User: The target is the EH domain of mouse Intersectin-2: ERTKHDKQFDNLKPSGGYITGDQARTFFLQSGLPAPVLAEIWALSDLNKDGKMDQQEFSIAMKLIKLKLQGQQLPVVLPPIMKQPPMFS

The starting design is a 66-residue minibinder: SLWYFLSPAEAAIVVFIANIIDDMVEDGEMSRRVARNYWRLIRGSKHSAKVKRAVRRLLIRAVAND

How does it sit on the target?

Reply: All structures here are modelled, and all binding effects are predicted from those models rather than measured.

On the binder's first helix, F16 rests against target F27, Q30, S31 and M62, while I20 and M24 cover target M62, K66 and L69. Binder D23 and E26 form salt bridges with target K4, and binder D27 with target K66. From the second helix, V34 meets target Q70, Y38 meets target S31 and L69, and L41 lies against the target loop at G32 and L33.

Each mutant is compared with the working design, the best so far, beginning with this one.

User: What happens with N19T and L41S?

Reply: Predicted binding is reduced, so neither is kept. Binder N19 only grazes target Q8, whereas L41 covers target G32 and L33. Serine may be too small to replace leucine, but the mutant cannot be placed reliably and neither mutation is tested alone.

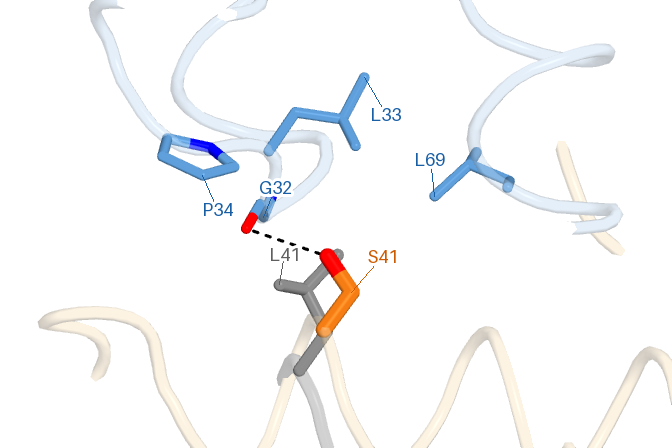
L41S beside target G32, L33 and L69, with the old side chain gray, the new one orange and target residues blue. Throughout, dashed lines are the polar contacts of just the one model drawn; only those that persist from model to model count as bonds in the text.

User: And I13L with F16Q?

Reply: The calculation strongly disfavors the pair, and it is dropped. Binder I13 originally touches target Q30, beside the patch under F16. Losing the aromatic ring is a plausible cause, though there is no dependable model of the new contacts.

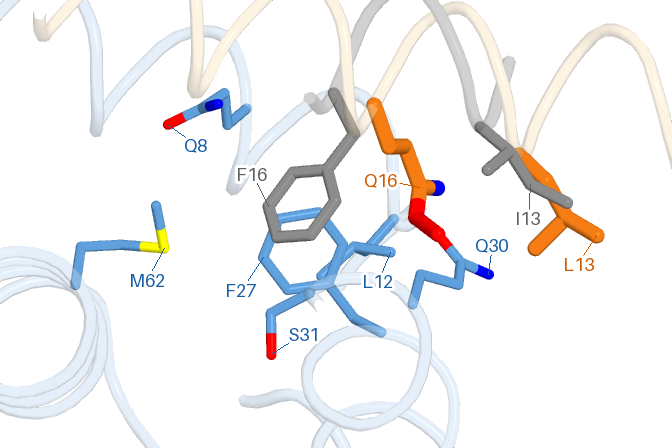
F16Q and I13L near target F27, Q30, S31 and M62.

User: What about L41T?

Reply: It is predicted to stabilize the complex and enters the working design. Threonine still meets target G32 and L33 and adds L69, perhaps because it branches close to the backbone. Binder E29 gains a salt bridge to target K66, and binder N37 a hydrogen bond to the backbone of target L69, although the first helix loses some packing.

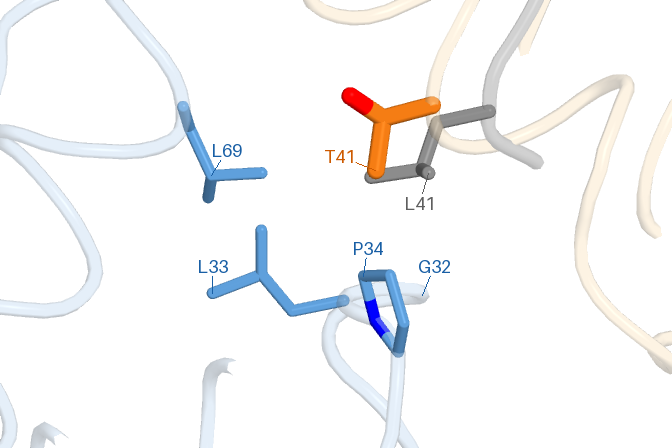
L41T with target G32, L33, P34 and L69.

User: What does R33P do?

Reply: Predicted binding is essentially unchanged, and R33 stays. The arginine only brushes target Q70, and proline makes no lasting contact, so there seems little to lose.

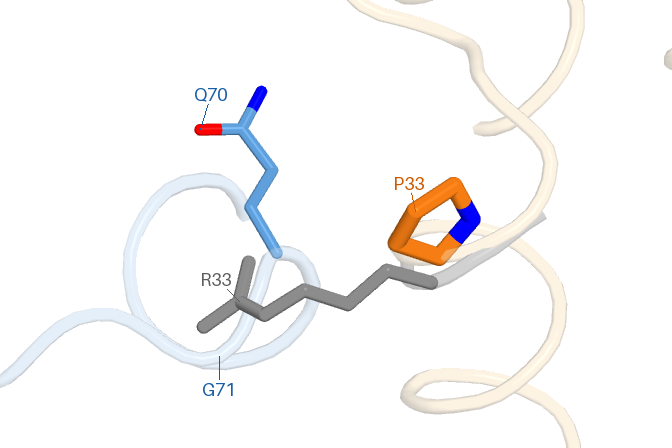
R33P near target Q70 and G71.

User: How do F16W and I20Y fare?

Reply: They are disfavored by the calculation and left out. Binder W16 keeps phenylalanine's partners, adding target L69 and a hydrogen bond to the backbone of target F27. Binder Y20 reaches target K66 as well as L69. However, the salt bridge from binder D23 to target K66 disappears, as does some packing by binder V34 and T41. The larger rings may shift the binder's seating.

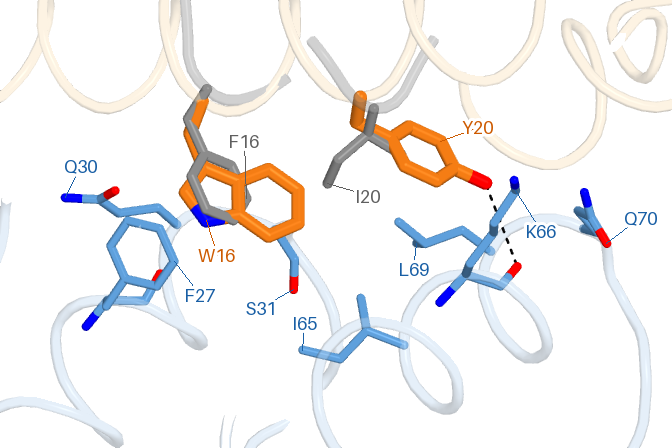
F16W and I20Y among target F27, Q30, S31, K66 and L69.

User: What about E29D with R33V?

Reply: The calculation shows no real preference, so the working design stands. Binder E29 has a salt bridge to target K66 and a hydrogen bond to target Q70, whereas the shorter aspartate simply rests against Q70. Binder V33 has no stable partner. New packing between binder M24 and target L69 may compensate.

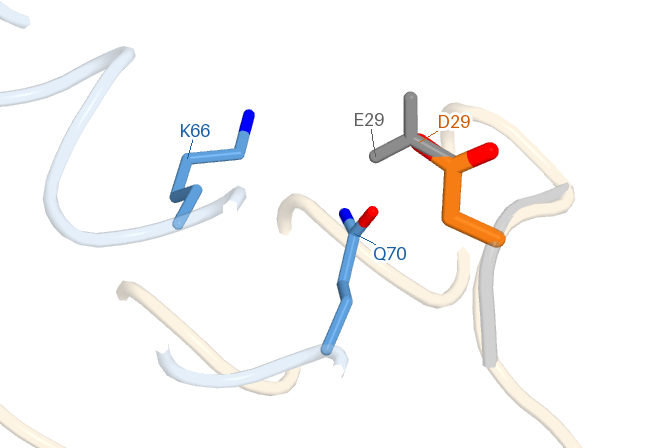
E29D beside target K66 and Q70.

User: And E29D alone?

Reply: Predicted binding again stays about level, and E29 is retained. The same polar links give way to simple contact with target Q70, and binder M24 leaves target K66. Those links may be worth little because water competes for them.

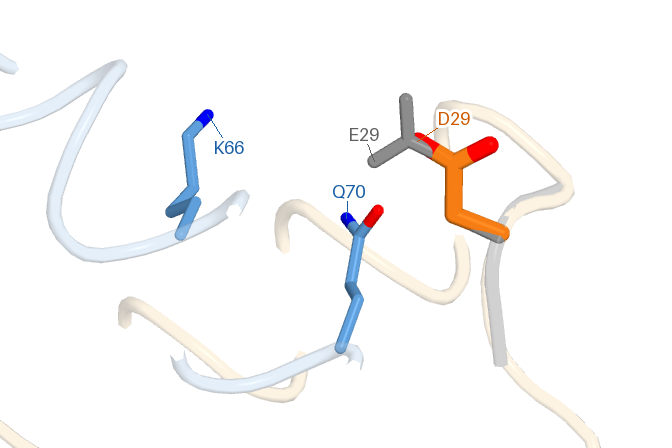
E29D with target K66 and Q70.

User: What is the effect of F16H?

Reply: It leaves predicted binding about the same and is not adopted. Histidine holds target F27 and Q30 but gives up S31 and M62, while binder I20 picks up target S31. A smaller flat ring appears to be adequate.

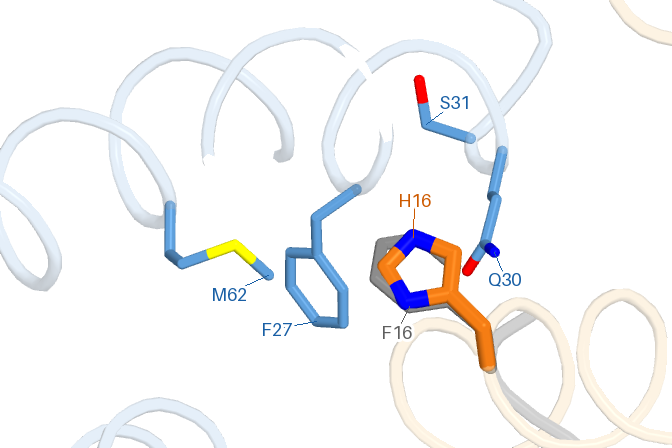
F16H near target F27, Q30, S31 and M62.

User: How about I17N and M24I?

Reply: Predicted binding is greatly improved, and both join L41T in the working design. Binder I17 scarcely reaches target Q30, but asparagine's amide hydrogen-bonds to that residue's backbone. Binder I24 touches target K66 and Q70, as methionine does. Binder I20 gains target M62 and K66, and binder N37 bonds to the backbone of target Q70.

Binder D23, E26 and E29 lose salt bridges, suggesting that backbone hydrogen bonds and snug packing matter more here. The credit belongs to the pair.

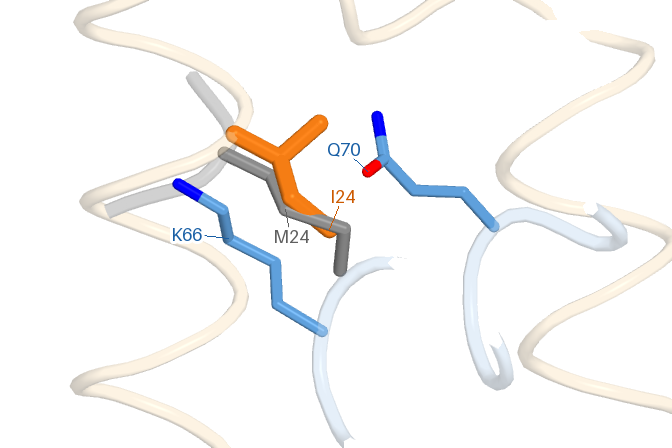
M24I beside target K66 and Q70.

User: What do E29G and N37D do?

Reply: They are about neutral in the calculation and are not carried forward. Both positions lose their hydrogen bonds to target Q70, though binder D37 still touches target G71 and binder H47 gains target G32. The bonds to Q70 seem dispensable.

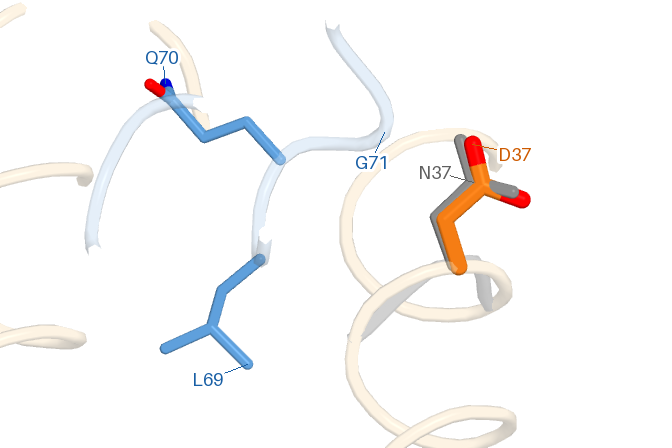
N37D near target L69, Q70 and G71.

User: And N19V with S45N?

Reply: This mutant is predicted to destabilize the complex markedly and is set aside. Binder N19 lies against target K4 and hydrogen-bonds to it through its own backbone, whereas valine merely skims target Q8. Binder N45 keeps serine's contact with target G32 and adds a bond to its backbone, but binder I20 loses target M62, and hydrogen bonds to target Q70 go too. Valine may suit this helical site poorly, although either mutation could be responsible.

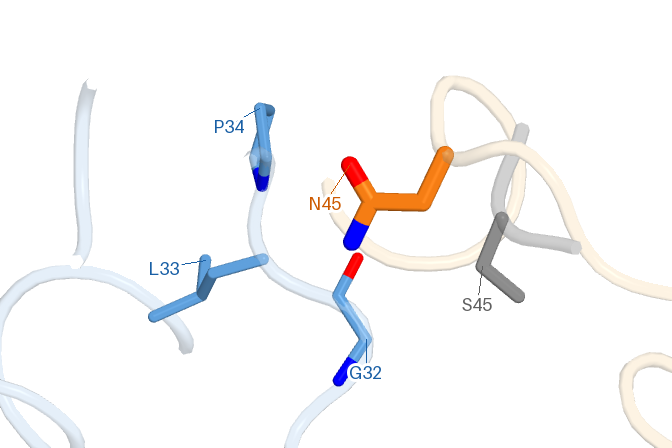
S45N beside target G32, L33 and P34.

User: What about F16Q by itself?

Reply: Predicted binding is sharply reduced, so F16 remains. Glutamine still touches target F27 and Q30 and hydrogen-bonds to the backbone of target F27 and S31, but loses packing against S31 and M62. Histidine loses that packing without penalty, so the missing ring is the likelier explanation.

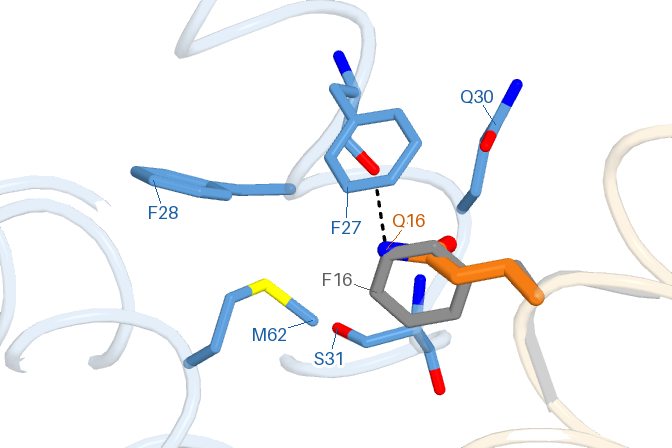
F16Q among target F27, Q30, S31 and M62.

User: And N37D by itself?

Reply: There is no appreciable change in predicted binding, and N37 stays. Aspartate lets go of target Q70 and keeps G71, while binder H47 again gains target G32. This supports the inference that the bond to Q70 is optional.

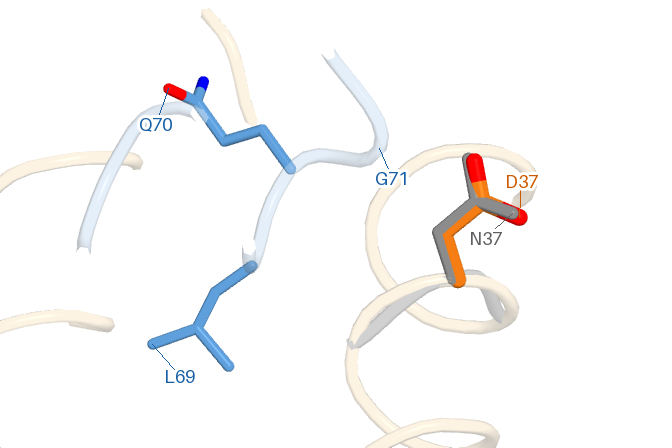
N37D with target L69, Q70 and G71.

User: How does D23Y with E29L compare?

Reply: The calculation disfavors it, and the working design is unaltered. Binder Y23 still touches target K4 but cannot form aspartate's salt bridge, although binder E26 gains one there. Binder L29 cannot keep glutamate's hydrogen bond to target Q70. Since position 29 tolerates other replacements, the lost charge at 23 is a reasonable suspect, but it is not isolated.

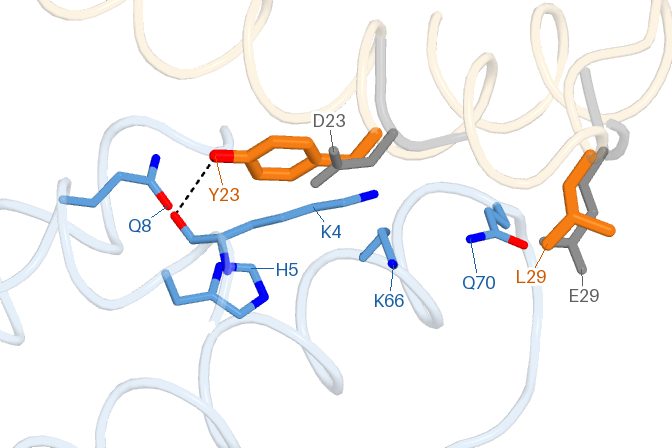
D23Y and E29L near target K4, Q8, K66 and Q70.

User: What happens with T41I and D66Q?

Reply: The pair is favored by the calculation and enters the working design. Isoleucine gives up target G32 but keeps L33 and L69. Binder N37 moves its hydrogen bonding from the backbone of target Q70 to that of K68 and L69.

Isoleucine branches like threonine but is nonpolar, which may suit the target leucines. Binder position 66 has no persistent contact before or after, though a contribution from it cannot be excluded.

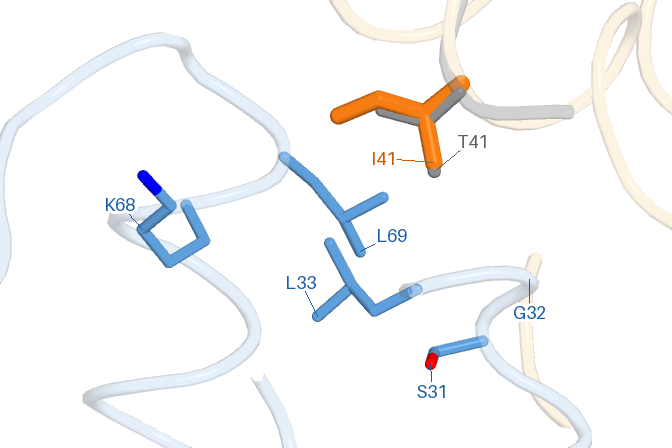
T41I beside target G32, L33, K68 and L69.

User: What about A12I with F16L?

Reply: A large destabilization of the complex is predicted, and neither is kept. Binder position 12 hardly touches target Q30 in either form. Binder L16 retains target F27 and Q30 but loses S31 and M62. Histidine does the same, so contacts alone do not explain the result. Leucine's lack of a flat ring, or the added bulk at 12, may matter.

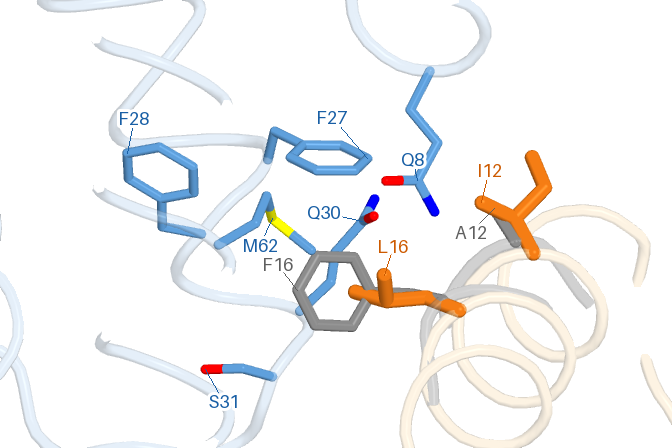
F16L and A12I near target F27, Q30, S31 and M62.

User: Which design comes out best overall?

Reply: The one carrying I17N, M24I, L41I and D66Q, whose predicted binding is greatly improved over the start and whose interface is modelled with confidence.

Its sequence is: SLWYFLSPAEAAIVVFNANIIDDIVEDGEMSRRVARNYWRIIRGSKHSAKVKRAVRRLLIRAVANQ

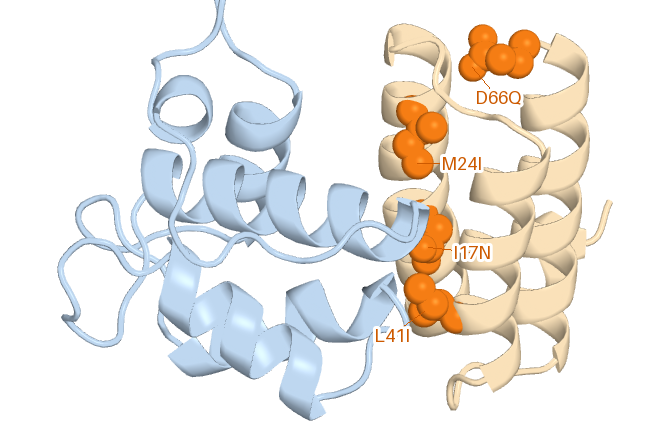
The whole final complex, with the target pale blue, the binder pale orange and side chains that differ from the start as orange spheres.

User: What does this target want from a binder?

Reply: The predictions favor a modest aromatic ring at binder position 16, against target F27 and Q30. Phenylalanine serves, and histidine is comparable where tested. At binder position 41 they favor a side chain branched near the backbone that reaches target L33 and L69, such as threonine or, better still alongside D66Q, isoleucine.

They also favor binder N17 bonding to the backbone of target Q30 in combination with I24 against target K66 and Q70, with nonpolar binder I20 covering target M62 and L69. Binder N19 and D23 seem worth keeping beside target K4, while binder positions 29, 33 and 37 tolerate several changes.

The clearest thing to avoid is glutamine at 16, despite its added hydrogen bonds. The calculation also disfavors leucine at 16, larger rings at 16 and 20, threonine or valine at 19, tyrosine at 23 and serine at 41, though each is seen only in a double mutant.